# An antibody Fv against a helical patch of a putative dehydratase

An aspartate at the start of a helix stood out in this site, ringed in the starting model by hydrogen-bonding side chains from both antibody chains. It belonged to the target, a putative pterin-4-alpha-carbinolamine dehydratase.

Target sequence: MTERLSDTARKTVLGPLLDNGWELLGDRDAMRKTFKFKDFTEAFGWMTRAAMFAEKWDHHPEWSNTYNTVVVTLTTHDVDGLSALDAKLARKMDGL

Starting Fv: VH: QVQLVQSGAEVKKPGASVKVSCKASGYTSTDHIMHWVRQAPGQGLEWMGYIFPFLDLINYHQNFKDRVTMTRDTSISTAYMELSRLRSDDTAVYYCARDGSYSGDKLKDYPWGQGTTVTVSS VL: DIVMSQSPSSLSASVGDRVTITCKSSQSYQSLLRNVDLLAWYQQKPGKSPKLLIYWASRRASGVPDRFSGSGSGTDFTLTISSLQPEDFATYYCQQYGLILTFGQGTKLEIK

Every structure and every change in binding described here was computed, and none was measured. Numbering runs sequentially along each chain, not by an antibody scheme. Binder residues are marked VH or VL, and unmarked residues are the target's. Each variant was made from the template, the best design up to that point, and compared with it.

## The VH loops along the N-terminal helix

The first variant was VH I33A/VL L101N. VH Ile33 had rested on Ala9, while VL Leu101 had no consistent target contact. In predicted binding, the variant was impaired. It could not be placed reliably on the target, so its contacts were unknown. Alanine may have left a gap over Ala9, although the VL substitution could also have contributed.

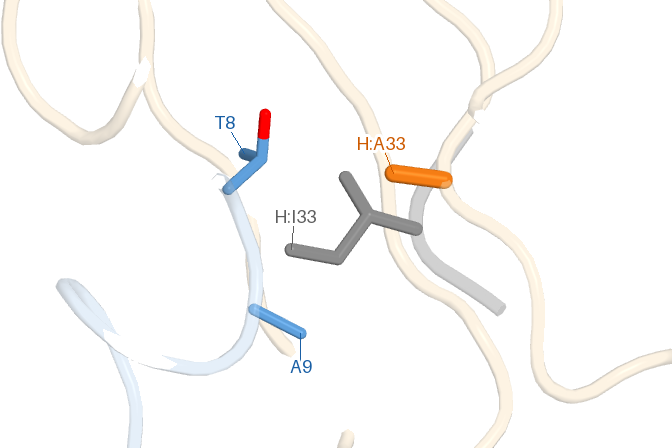
VH I33A beside Thr8 and Ala9, with the old side chain in gray, the new one in orange and target residues in blue. Dashes in these pictures mark polar contacts in a single prediction; the text goes by what most predictions agree on, which may be fewer bonds.

VH Y102S/Y110F changed a pair of CDR-H3 tyrosines. VH Tyr102 had lain against Ser6 and hydrogen-bonded to Asp7, whereas VH Tyr110 made no lasting contact. In the modelled complex, this was an affinity-reducing change. No dependable pose emerged, but serine was probably too short to replace the ring's packing or reach Asp7.

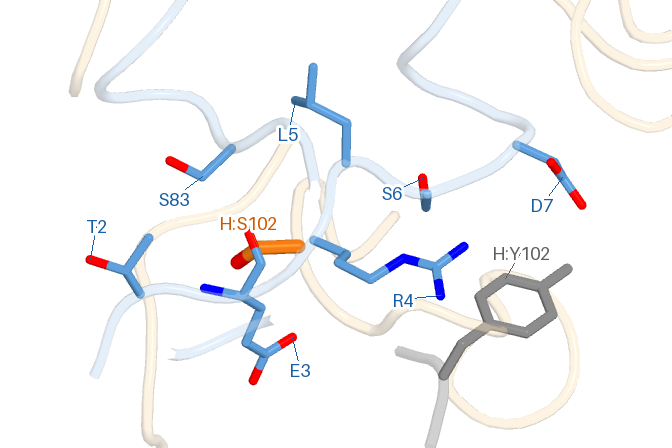
VH Y102S overlaid on the template's pose, with Thr2 through Asp7 and Ser83.

In VH I33R/L57V, the replaced isoleucine had touched Ala9, and the leucine Val13 and Arg91. The pair was predicted to weaken the interaction greatly. The binding geometry was unresolved. A long, charged arginine would plausibly fit poorly against Ala9, though its effect could not be separated from that of the shorter valine.

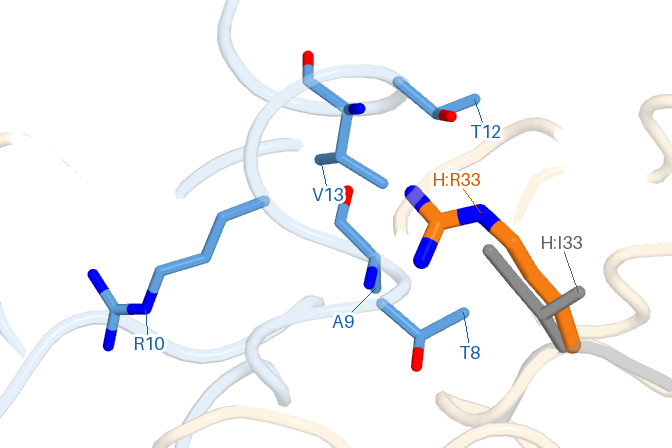
VH I33R overlaid on the template's pose, near Thr8, Ala9, Thr12 and Val13.

## CDR-H2 and the C-terminal helix

VH F54Y/L55A altered the tip of CDR-H2. VH Phe54 had covered Ala84, Leu85 and Lys88. VH Leu55 had nestled among Val13, Ala87 and Lys88, with a backbone hydrogen bond to Arg91. This binder was computed to underperform the template by a wide margin, and it gave no trustworthy pose. Trimming a leucine that bridged both helices was a likely cost, with the added hydroxyl's share unknown.

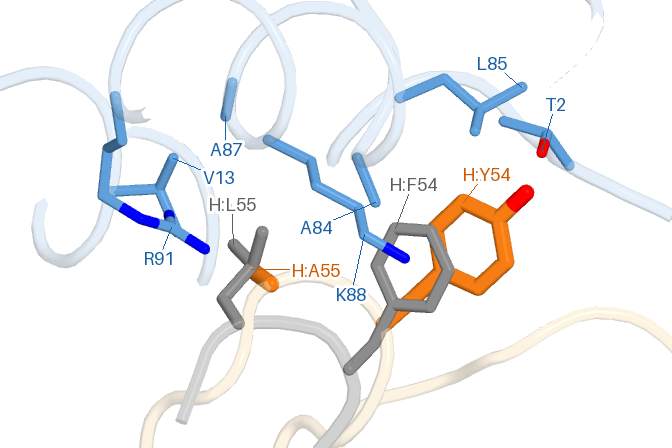
VH F54Y/L55A among Val13, Ala84, Leu85, Ala87, Lys88 and Arg91.

VH L55I/VL L32W replaced the same bridging leucine along with VL Leu32, which had leaned on Arg10 and Lys11. These substitutions disfavored predicted binding. No new contacts could be assigned. Both kept hydrophobic character, which suggested a problem of shape: isoleucine branches nearer the backbone, and tryptophan is much bulkier.

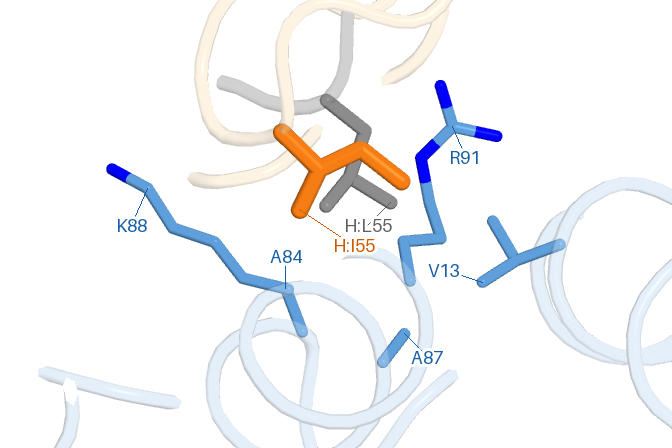
VH L55I with Val13, Ala84, Ala87, Lys88 and Arg91.

Next came VH Y50N/VH F54L/VL S31H. VH Tyr50 had contacted Thr12, VH Phe54 had covered Ala84, Leu85 and Lys88, and VL Ser31 had hydrogen-bonded to Asp7. The modelled complex appeared about as stable as the template, which was retained. VH Asn50 only grazed Thr8, and VH Leu54 kept just Ala84. VL His31 preserved the Asp7 bond and packed against Arg10, a contact that VL Leu33 lost. Either the histidine offset the reduced VH packing, or those aromatic contacts mattered little.

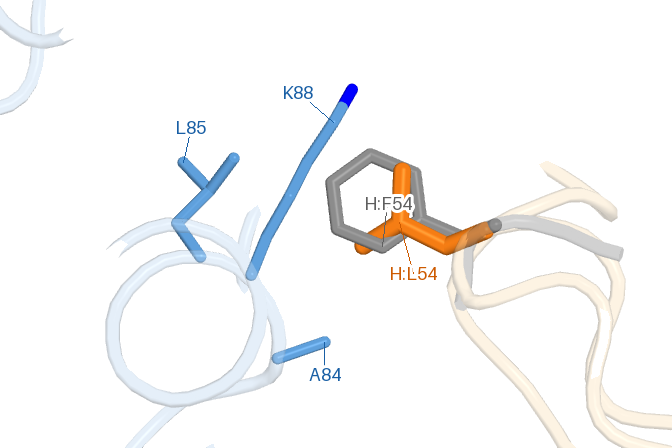
VH F54L facing Ala84, Leu85 and Lys88.

## The loops around Glu3, Ser6 and Asp7

VH D31L/D99H removed a pair of acidic side chains. VH Asp31 had brushed Met1, Thr2, Glu3 and Ala84, and VH Asp99 had hydrogen-bonded to Ser6. Binding-wise, the variant was predicted to be impaired. With no credible pose to inspect, one possible cause was the loss of a compact carboxylate suited to the Ser6 hydroxyl.

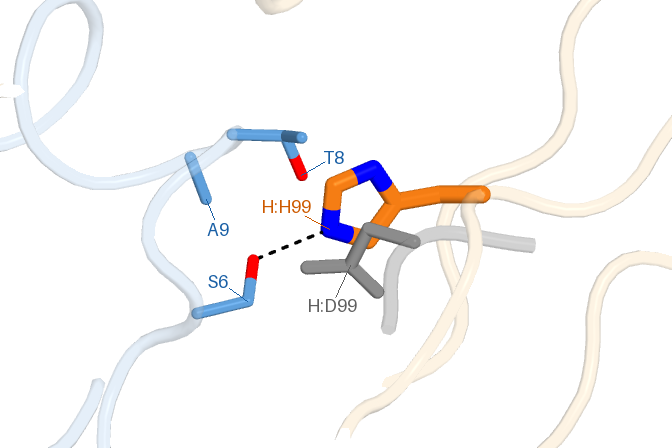
VH D99H near Ser6, Thr8 and Ala9.

In VL L32V/W56Y, the original leucine had met Arg10 and Lys11, and the tryptophan had hydrogen-bonded to Asp7. The change reduced computed affinity and left the Fv's placement uncertain. Valine may have fallen short of the basic side chains, or tyrosine may have positioned its donor differently from the indole.

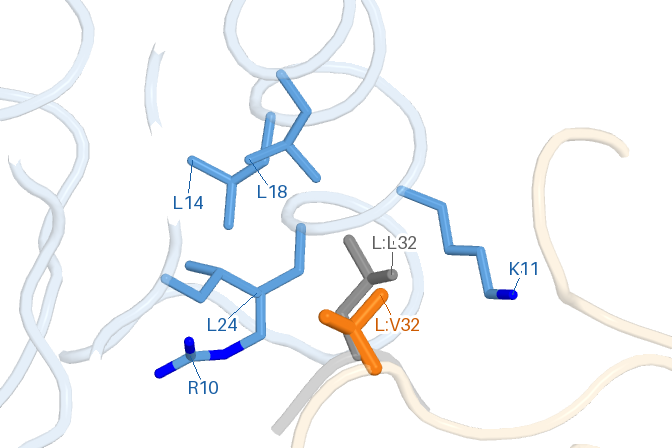
VL L32V with Arg10, Lys11, Leu14, Leu18 and Leu24.

VH H32S/G100R replaced a histidine hydrogen-bonded to Glu3 and a glycine that skimmed Ser6 and Thr8. The pair was predicted to strengthen the interaction greatly, and this variant became the template. VH Ser32 only brushed Glu3, as VH Arg100 did Ser6. Hydrogen bonds appeared from VH Ser29 to the Met1 backbone and from VH Tyr50 to Thr12. However, VH Asp31 approached the like-charged Glu3, VH Leu55 left Ala87, and VL Leu99 lost its backbone bond to Thr12. The direct contacts did not explain so large a gain. The Fv may have settled differently, and neither substitution could be credited alone.

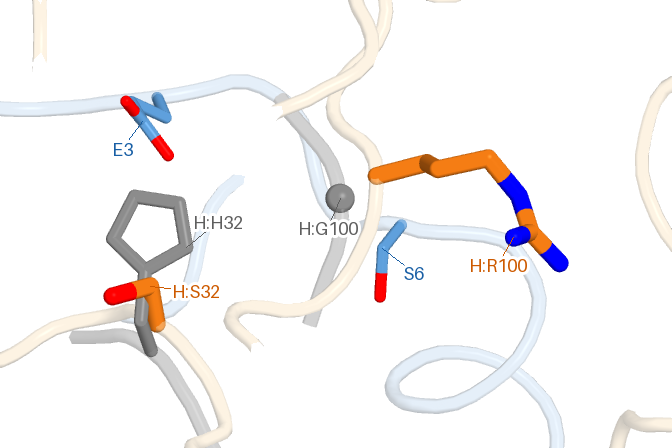
VH H32S/G100R beside Glu3 and Ser6.

## Both chains along Arg4 to Thr12

The following variant was VH Y50F/VH L107I/VL G98E. VH Tyr50 had both packed against and hydrogen-bonded to Thr12. VH Leu107 had grazed Asp7, and VL Gly98 had lightly touched Asp7, Thr8 and Lys11. In the prediction, this binder fell far short of the template and had no settled pose. Phenylalanine could not keep the Thr12 bond, but an earlier variant had tolerated asparagine there, so crowding by the glutamate was also plausible.

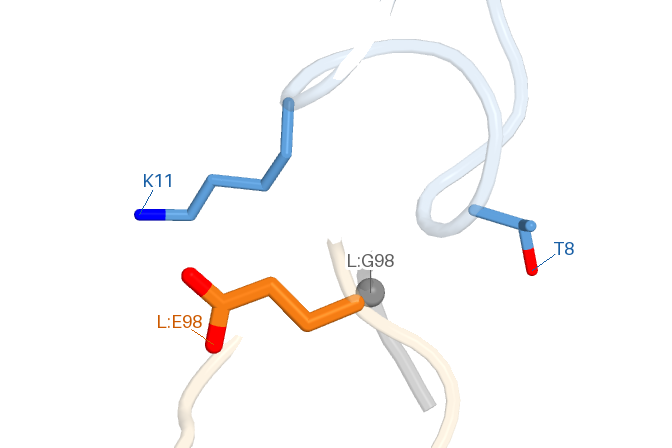
VL G98E next to Thr8 and Lys11.

VH L55P/VH Y102R/VL L33I spanned the site. VH Leu55 had contacted Val13, Ala84, Lys88 and Arg91, with its backbone bond to the last. VH Tyr102 had lain along Arg4, Ser6 and Asp7, bonding to the aspartate, and VL Leu33 had met Arg10 and Asp29. Together the substitutions strongly disfavored modelled binding. No reliable structure resulted. Proline may have distorted CDR-H2, and arginine may have been repelled by Arg4.

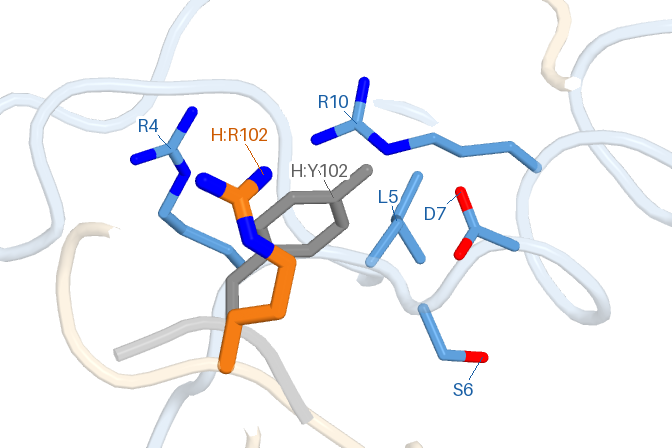
VH Y102R with Arg4 through Asp7 and Arg10.

VH I58T/VL Y29F/VL R34Y changed residues that had no persistent target contact in the template. The modelled complex appeared more stable, and the variant was carried forward as the template. VL Tyr34 hydrogen-bonded to Arg4, VL Phe29 grazed Lys11, and VH Thr58 still had no steady partner. New packing joined VH Tyr50 to Thr8, VH Leu57 to Arg91 and VH Tyr102 to Leu5. VH Ser29 and VH Asp31 lost bonds to the target's N-terminal backbone, while the latter's like-charge approach to Glu3 disappeared. A neutral tyrosine probably suited Arg4 better than another arginine, though that effect was not isolated.

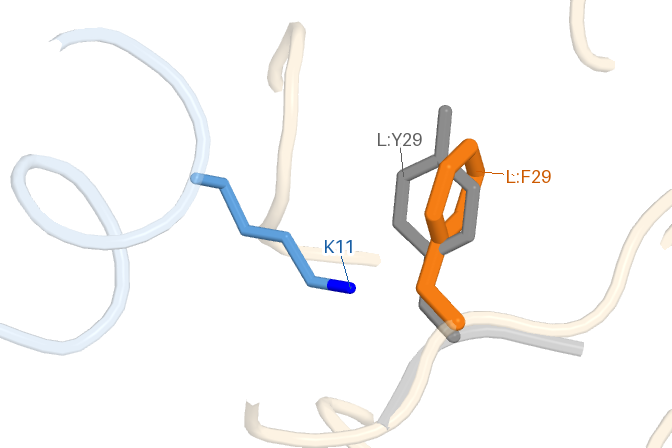
VL Y29F beside Lys11.

In VH L107V/VL W56K, the leucine had skimmed Asp7 and the tryptophan had hydrogen-bonded to it. Predicted binding was severely impaired. VL Lys56 formed a salt bridge with Asp7, but VH Val107 made no stable contact, VH Ile33 came off Thr8 and Ala9, and VH Tyr50 lost its Thr12 bond. The charge pair apparently could not make up for a looser fit along the helix.

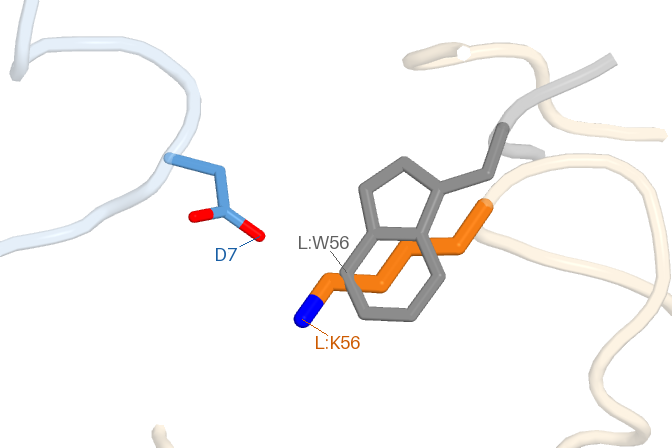
VL W56K facing Asp7.

## The Ala84 patch and the Lys11 edge

VH H35K/F54I replaced a histidine in slight contact with Thr8 and the phenylalanine over Ala84, Leu85 and Lys88. The change sharply reduced computed affinity. VH Lys35 found no consistent partner, and VH Ile54 kept Ala84 and Lys88. VH Phe52 gained Ala9 and VH Leu55 gained Ala87 and Arg91, but VH Asp99 lost a bond to Thr8, and VH Tyr50 and VH Tyr102 lost packing on Thr12 and Asp7, respectively. Since leucine had been tolerated at VH position 54, the lysine's charge or isoleucine's branching seemed likelier causes than the missing ring.

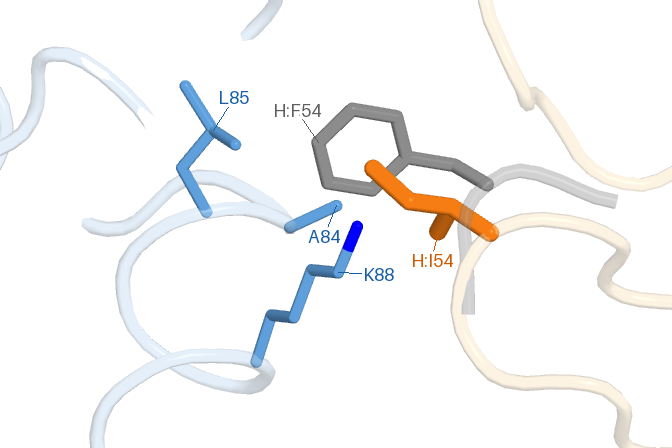
VH F54I against Ala84, Leu85 and Lys88.

In VH D31S/VL Q30D/VL G98Y, the old aspartate had no regular contact, VL Gln30 had a backbone hydrogen bond to Lys11, and VL Gly98 had brushed Thr8, Lys11 and Thr12. The set was predicted to weaken the interaction greatly. VL Tyr98 packed against and bonded to Lys11, VL Asp30 disengaged, and VH Ser31 grazed Met1. VH His35 gained Thr8 and VL Tyr34 gained Arg10, but VH Ile33 lost Thr8 and VH Tyr50 lost Thr12. Bulk in place of the glycine may have displaced the helix.

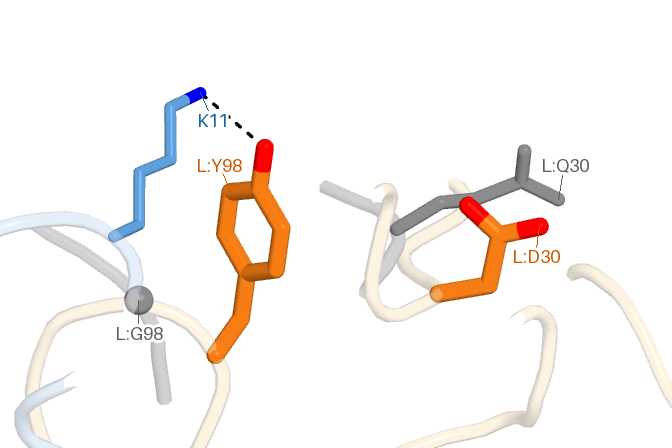
VL G98Y/Q30D around Lys11.

## The whole interface

The best design combined VH H32S/I58T/G100R with VL Y29F/R34Y. It was predicted to bind far better than the starting Fv, through a confidently modelled interface in which VH Ser32 hydrogen-bonded to Glu3.

Final Fv: VH: QVQLVQSGAEVKKPGASVKVSCKASGYTSTDSIMHWVRQAPGQGLEWMGYIFPFLDLTNYHQNFKDRVTMTRDTSISTAYMELSRLRSDDTAVYYCARDRSYSGDKLKDYPWGQGTTVTVSS VL: DIVMSQSPSSLSASVGDRVTITCKSSQSFQSLLYNVDLLAWYQQKPGKSPKLLIYWASRRASGVPDRFSGSGSGTDFTLTISSLQPEDFATYYCQQYGLILTFGQGTKLEIK

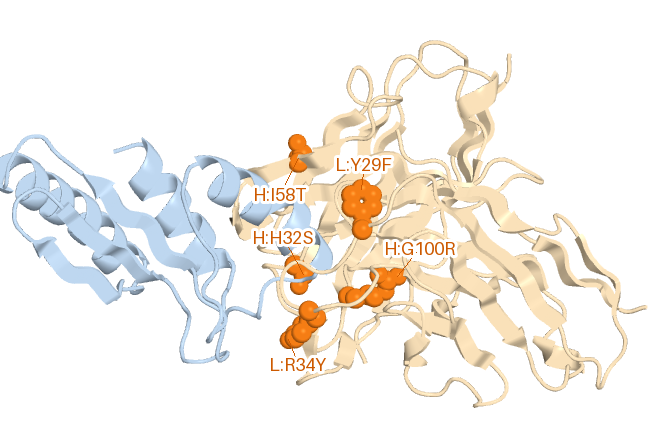
The whole final complex, with the target in pale blue, the binder in pale orange and side chains that differ from the start as orange spheres.

The predictions favored aromatic hydrogen-bond donors at Asp7, supplied by VH Tyr102 and VL Trp56, and a neutral partner such as VL Tyr34 at Arg4. Along the helix, they favored the VH Asp99 carboxylate at Ser6 and Thr8, hydrophobic VH Ile33 over Thr8 and Ala9, and leucines at VL positions 32 and 33 against Arg10. VH Leu55 bridged the helices, while VH Tyr50 and VH Phe54 provided packing that proved replaceable in one combination. The largest predicted gain came with VH Ser32 and VH Arg100 together.

Predicted binding fell in variants that put positive charge at VH positions 33, 35 or 102 or VL position 56, reshaped VH Leu55, or enlarged VL Gly98. Because substitutions always came in groups, each of these single-position preferences remained an inference.